The target is dynein light chain roadblock from Trypanosoma.

Target sequence: MTSERVESVLELITYTKGVAGAVVCNRNGEPIRDSFQDLDRNRAVAYSNMAADLARDAALLFSADESLDAVRVRSLNNEIIIKCHEEFLLVVIQELTK

Starting antibody Fv, each chain numbered sequentially: VH: QVQLQQSAAELARPGASVKMSCKASGYTSTVLVLHWIKQRPGQGLEWIGYIIIEVGQTEYNQKFRDKTTLTADKSSSTAYMQLSSLTSEDSAVYYCARERFTYRSFEYWGQGTLVTVSA VL: QAVVTQESALTTSPGETVTLTCRSSTGAVTTGYFVNWVQEKPDHLFTGLIGGTIHRIPGVPARFSGSLIGDKAALTITGAQTEDEAIYFCALGTNHSWVFGGGTKLTVL

All structures and effects of edits here are inferred from computational predictions, not measured.

The first mutant changes VL tyrosine 33, whose backbone hydrogen-bonds to target Gln37, to histidine. Predicted affinity decreases relative to the parent (the best design so far, here the starting one). The mutant cannot be placed confidently on the target, so contacts offer no explanation.

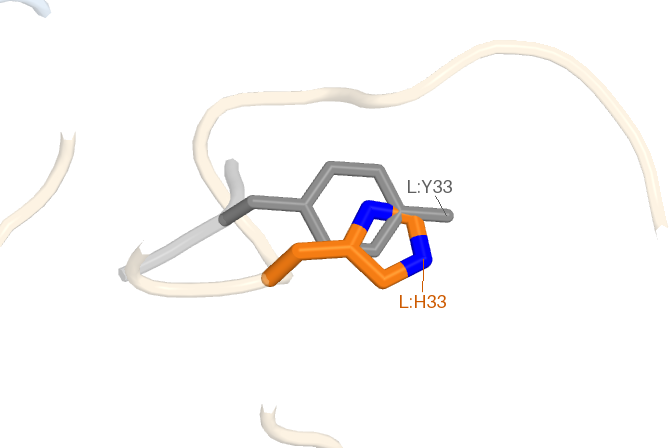
VL tyrosine 33 to histidine, with the old side chain gray and the new orange; target residues, blue in close-ups, are too distant to appear here. Each close-up shows one of several predicted models, with close polar atoms joined by dashes; the description keeps to bonds found in a majority of the models.

VH glutamate 99 to leucine replaces a residue that grazes target Tyr15. The prediction is enhanced binding, and this mutant becomes the parent. Leu99 only brushes target Glu11 and Tyr15, but hydrogen bonds shift elsewhere. VH Arg104 gains one to the target's Ser35 backbone, VL Asn95 gains bonds to target Thr14, and VL His96 loses those to target Thr14 and Tyr15. Removing a negative charge near target Glu11 may let the loops settle better.

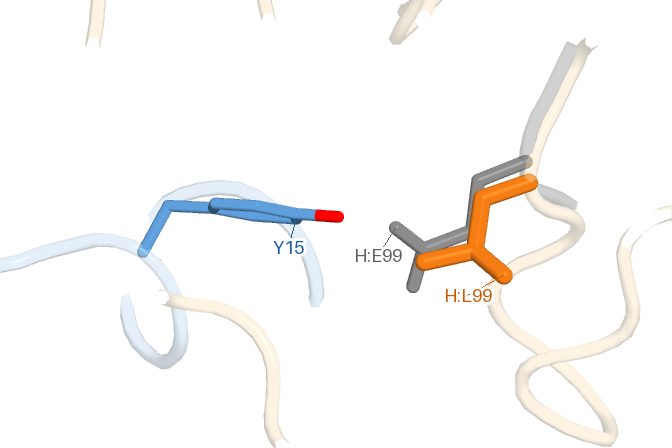
VH glutamate 99 to leucine, beside target Tyr15.

VL phenylalanine 34 to alanine removes a ring that rests against target Gln37. If tested, this mutant is expected to come out behind the parent. Ala34 hardly reaches that glutamine, and hydrogen bonds disappear from VL Thr53 to target Gln37 and from VL Asn95 to the target's Thr14 backbone. The ring probably holds the glutamine in position.

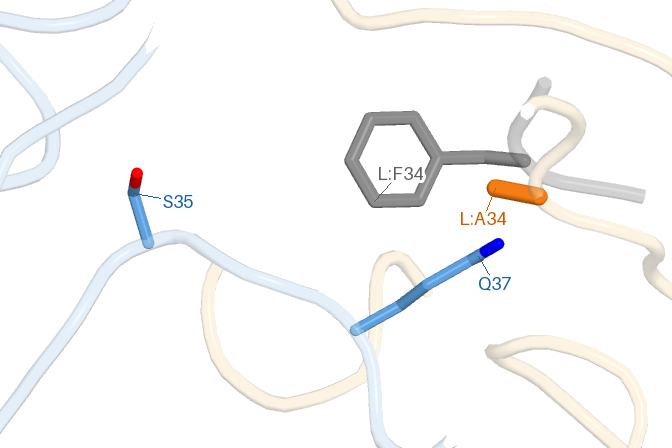
VL phenylalanine 34 to alanine, with target Ser35 and Gln37.

VL phenylalanine 34 to tryptophan enlarges the same ring beside target Gln37. Modelled affinity is maintained, and the parent stays. Trp34 spreads across target Ser35, Phe36 and Gln37, so a larger aromatic seems to fit without adding much.

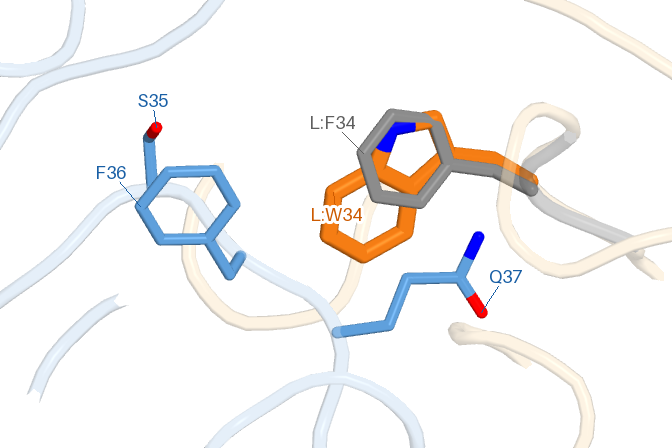
VL phenylalanine 34 to tryptophan, with target Ser35, Phe36 and Gln37.

VL asparagine 95 to isoleucine replaces an amide that hydrogen-bonds to the backbone and side chain of target Thr14 and lies against target Tyr15. The computed result is reduced binding. Ile95 touches both residues, but its hydrocarbon side chain cannot make hydrogen bonds, which likely explains the cost.

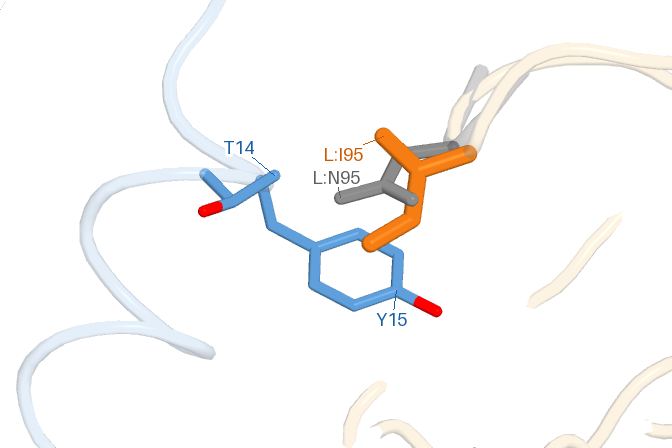
VL asparagine 95 to isoleucine, with target Thr14 and Tyr15.

VH histidine 35 to lysine alters a residue in light contact with target Tyr15. By prediction, this mutant should finish level with the parent, which is retained. Lys35 hydrogen-bonds to that tyrosine, and VH Val33 gains contact with target Glu11. The cost of partly burying a charge may offset these gains.

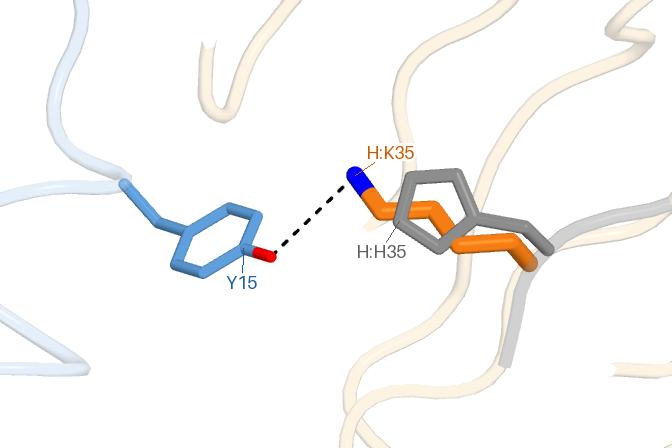
VH histidine 35 to lysine, beside target Tyr15.

VH histidine 35 to isoleucine makes the same neighbor of target Tyr15 nonpolar. Predicted affinity falls far below the parent's, and no reliable binding arrangement emerges. Since histidine and lysine both serve, the position may need a polar group or may not tolerate branching close to the backbone.

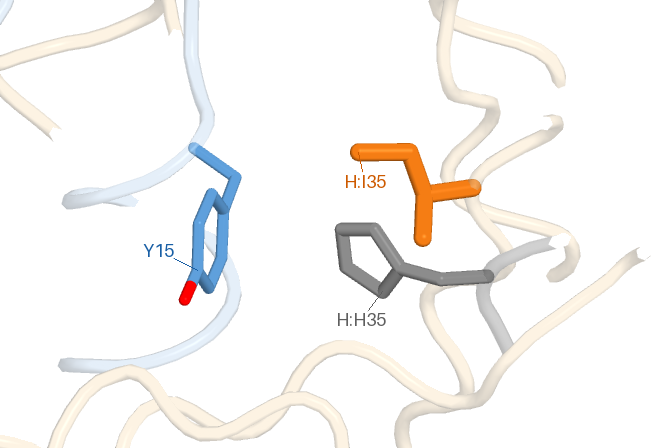
VH histidine 35 to isoleucine, beside target Tyr15.

VH isoleucine 52 to methionine swaps a side chain nestled against target Leu12 and Tyr15. The edit is predicted to reduce binding. Met52 keeps both partners, so the contacts do not explain the result, though a flexible chain may fit less snugly than a branched one.

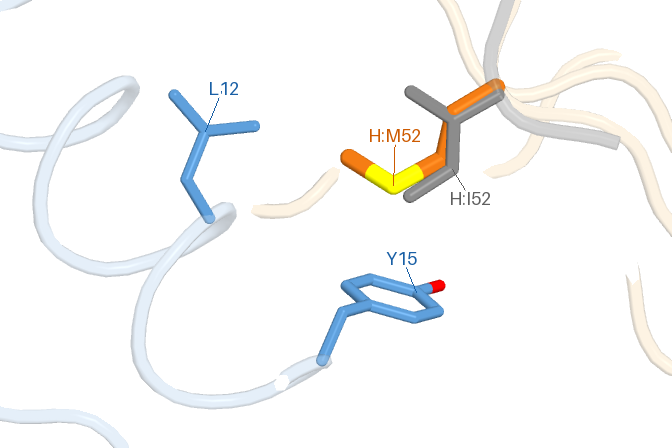
VH isoleucine 52 to methionine, with target Leu12 and Tyr15.

The next mutant combines VH tyrosine 50 to tryptophan with VH phenylalanine 101 to valine. Tyr50 leans on target Tyr15, while Phe101 covers target Glu7, Leu10, Glu11 and Ser35. The pair is expected to come out far behind the parent. The modelled complex is too uncertain to read contacts from. Crowding at VH position 50 and a cavity at 101 are both plausible, but the edits are not tested apart.

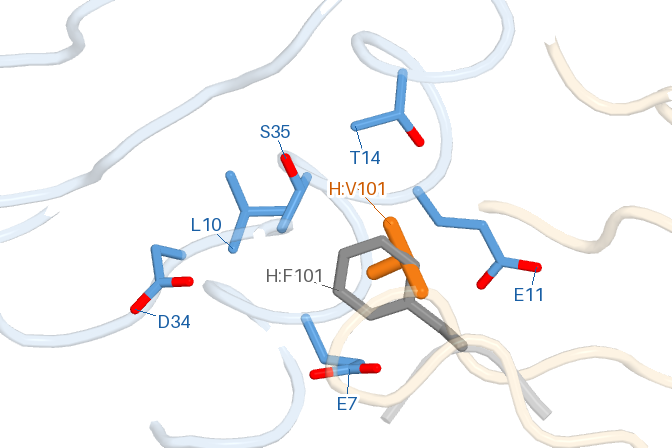
VH phenylalanine 101 to valine, with target Glu7, Leu10, Glu11, Thr14, Asp34 and Ser35.

VH valine 33 to isoleucine lengthens a side chain that sits against target Tyr15. Computed affinity decreases from the parent's. Ile33 also reaches target Glu11, but VL Leu68 loses contact with target Leu39. The added bulk may nudge the antibody away from another part of the site.

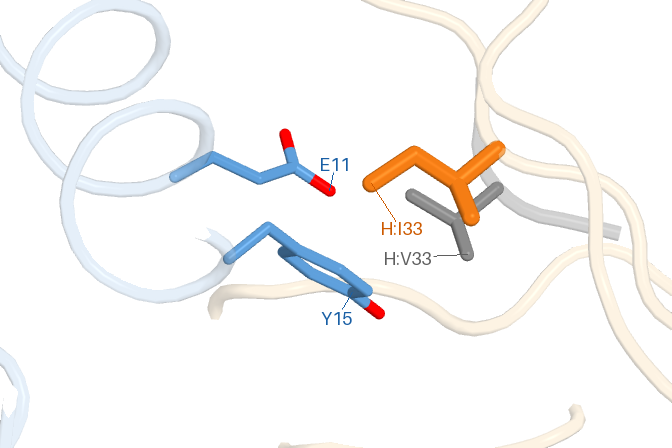
VH valine 33 to isoleucine, with target Glu11 and Tyr15.

VL phenylalanine 34 to asparagine exchanges the ring on target Gln37 for a small amide. The prediction is weaker binding. Like alanine, Asn34 scarcely meets that glutamine, and VL Thr53 loses its hydrogen bond to it. Together, the variants here suggest a need for aromatic bulk.

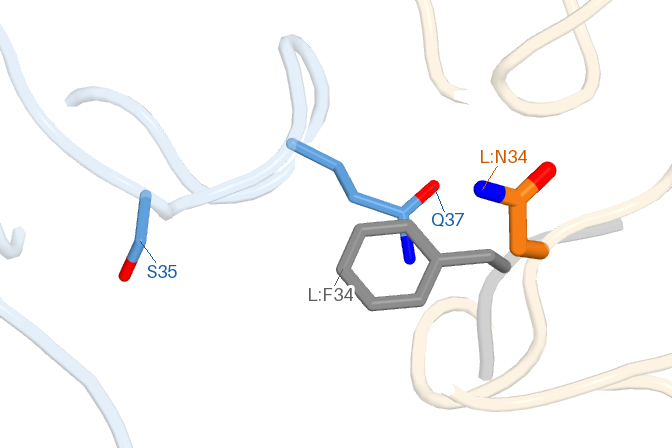
VL phenylalanine 34 to asparagine, with target Ser35 and Gln37.

VL asparagine 95 to arginine puts a long, charged side chain in place of the amide bonded to target Thr14. In a test, this mutant is expected to trail the parent. Arg95 forms a salt bridge with target Glu95, and VL His96 takes up a bond to the target's Thr14 backbone. Apparently neither makes up for asparagine's close hydrogen bonding, which isoleucine also lacks.

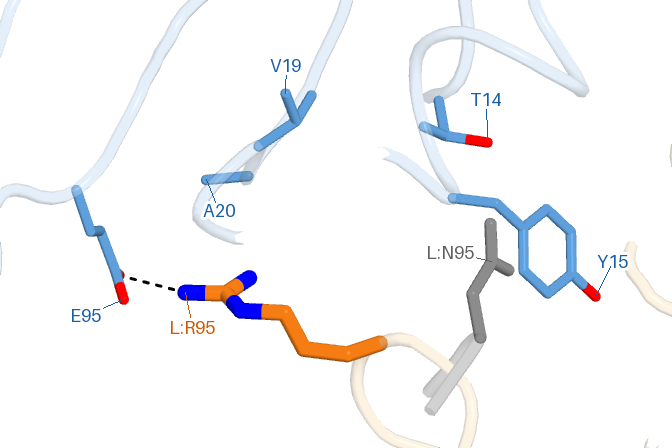
VL asparagine 95 to arginine, with target Thr14, Tyr15, Val19, Ala20 and Glu95.

VH valine 55 to isoleucine comes with VL glycine 32 to serine, and neither original residue touches the target consistently. Predicted affinity increases, and both edits enter the parent. Ile55 just reaches target Leu12, while Ser32 finds no lasting target partner. Extra hydrophobic cover or a stiffer VL loop could help, but neither edit can be credited alone.

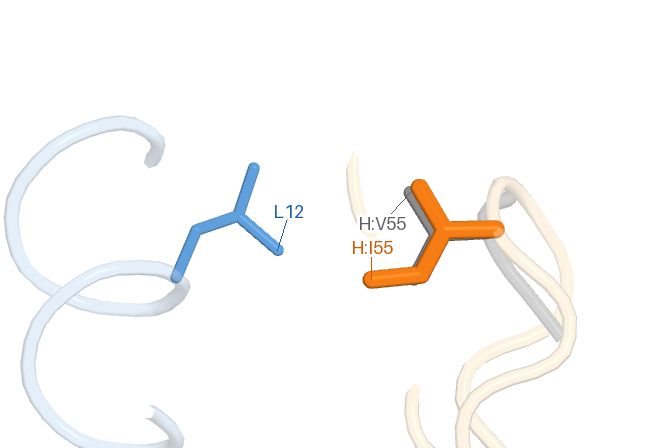
VH valine 55 to isoleucine, beside target Leu12.

VL histidine 96 to arginine replaces a ring lying against target Tyr15. The modelled effect on binding is negligible, so the parent stays. Arg96 stretches along target Tyr15, Thr16 and Lys17, where a nearby like charge may cancel the benefit of wider contact.

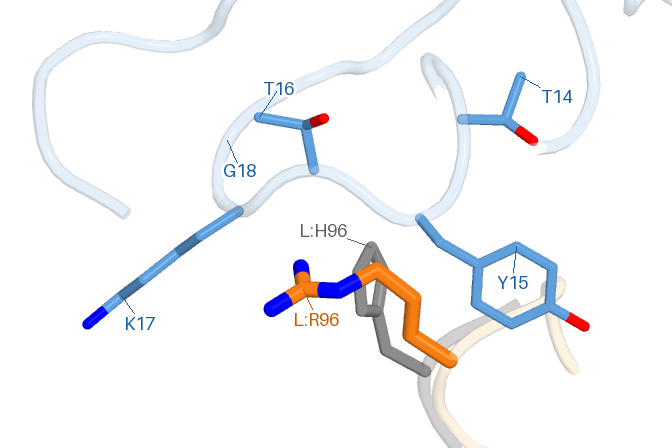
VL histidine 96 to arginine, with target Thr14 through Gly18.

VH serine 29 to arginine is paired with VH tyrosine 103 to histidine. The old residues skim target Glu4 and Asp38, respectively. This mutant is expected to come out about level with the parent, and neither edit is kept. Arg29 meets target Glu4 more fully but forms no salt bridge, and His103 remains marginal at target Asp38, so the interface seems little changed.

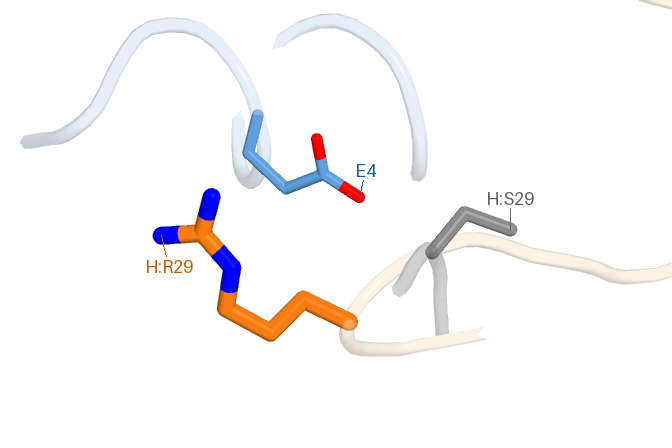
VH serine 29 to arginine, beside target Glu4.

VH tyrosine 103 to histidine now accompanies VL threonine 31 to alanine. Tyr103 grazes target Asp38, while Thr31 contacts target Leu39 and Asp40 and bonds through its backbone to target Gln37. Computed affinity drops below the parent's. Both new residues keep those contacts, but VL Asn95 trades its bond to the side chain of target Thr14 for simple packing and leaves target Tyr15. That indirect shift may be the cost, and either edit could cause it.

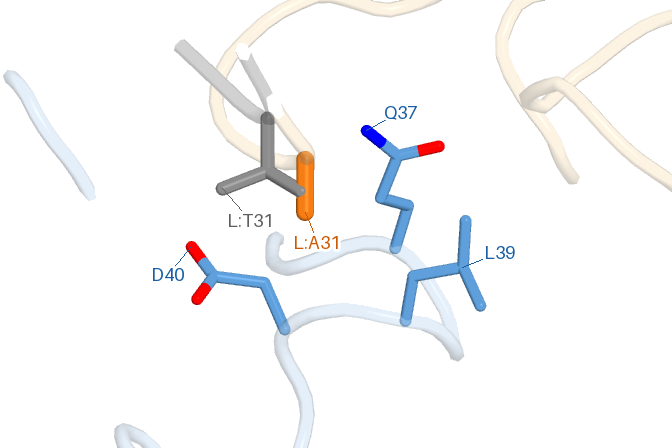
VL threonine 31 to alanine, with target Gln37, Leu39 and Asp40.

Another mutant joins VH isoleucine 52 to valine with VH tyrosine 103 to histidine. Ile52 spans target Leu12 and Tyr15, and Tyr103 brushes target Asp38. The prediction is reduced binding. His103 keeps its faint contact, but Val52 no longer reaches target Leu12. VH Gln57 loses its bond to the target's Tyr15 backbone and VL Asn95 shifts as before, although VL His96 gains a bond to the target's Val19 backbone. Shorter reach may matter, but the histidine could also contribute.

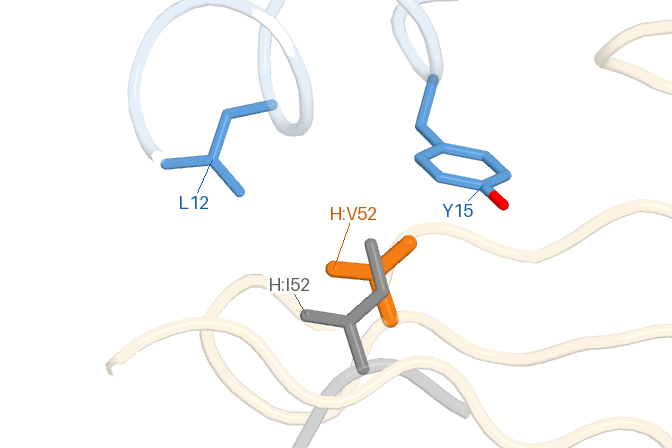
VH isoleucine 52 to valine, with target Leu12 and Tyr15.

VH threonine 102 to proline replaces a residue that hydrogen-bonds to target Glu7. If tested, this mutant is predicted to come out ahead of the parent, and the edit is kept. Pro102 gives up that bond and settles against target Ser35. New hydrogen bonds link VH Ser29, His35 and Tyr103 to target Ser8, Tyr15 and Asp38, respectively, while VH Val31 leaves target Glu11. Proline restricts the backbone and may hold CDR-H3 in a shape that seats the whole antibody better.

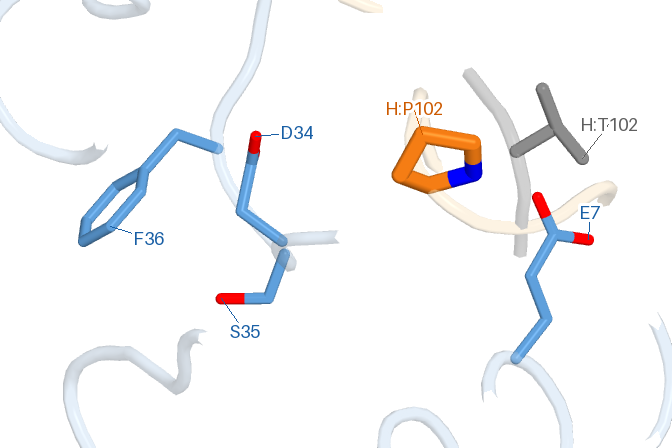
VH threonine 102 to proline, with target Glu7, Asp34, Ser35 and Phe36.

This mutant is the best design overall, with a confidently modelled interface and far better predicted binding than the start. It carries VH valine 55 to isoleucine, glutamate 99 to leucine and threonine 102 to proline, plus VL glycine 32 to serine.

Final sequence: VH: QVQLQQSAAELARPGASVKMSCKASGYTSTVLVLHWIKQRPGQGLEWIGYIIIEIGQTEYNQKFRDKTTLTADKSSSTAYMQLSSLTSEDSAVYYCARLRFPYRSFEYWGQGTLVTVSA VL: QAVVTQESALTTSPGETVTLTCRSSTGAVTTSYFVNWVQEKPDHLFTGLIGGTIHRIPGVPARFSGSLIGDKAALTITGAQTEDEAIYFCALGTNHSWVFGGGTKLTVL

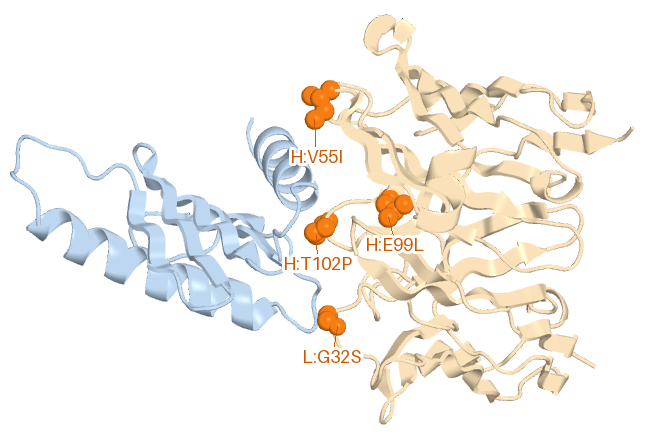
The whole final complex, with the target pale blue, the binder pale orange and side chains that differ from the start as orange spheres.

The predictions favor a binder that grips both the target's helix around Tyr15 and its loop from Ser35 to Asp40. On the helix, they favor closely sized hydrophobic residues at VH Val33 and Ile52, a hydrogen-bonding side chain at VH 35, and asparagine at VL 95 to hold target Thr14. The aromatic pair VH Tyr50 and Phe101 is best retained. On the target's loop, they favor an aromatic at VL 34, which appears to support the bond from VL Thr53 to target Gln37, and tyrosine over histidine at VL 33. In CDR-H3, they prefer leucine to glutamate at VH 99 and proline to threonine at VH 102.

The edits to avoid are small residues at VL 34, isoleucine at VH 35, and trading the VL Asn95 hydrogen bonds for packing or a salt bridge. Larger side chains that merely touch more of the target, as at VH 33, VL 34 and VL 96, bring no predicted gain.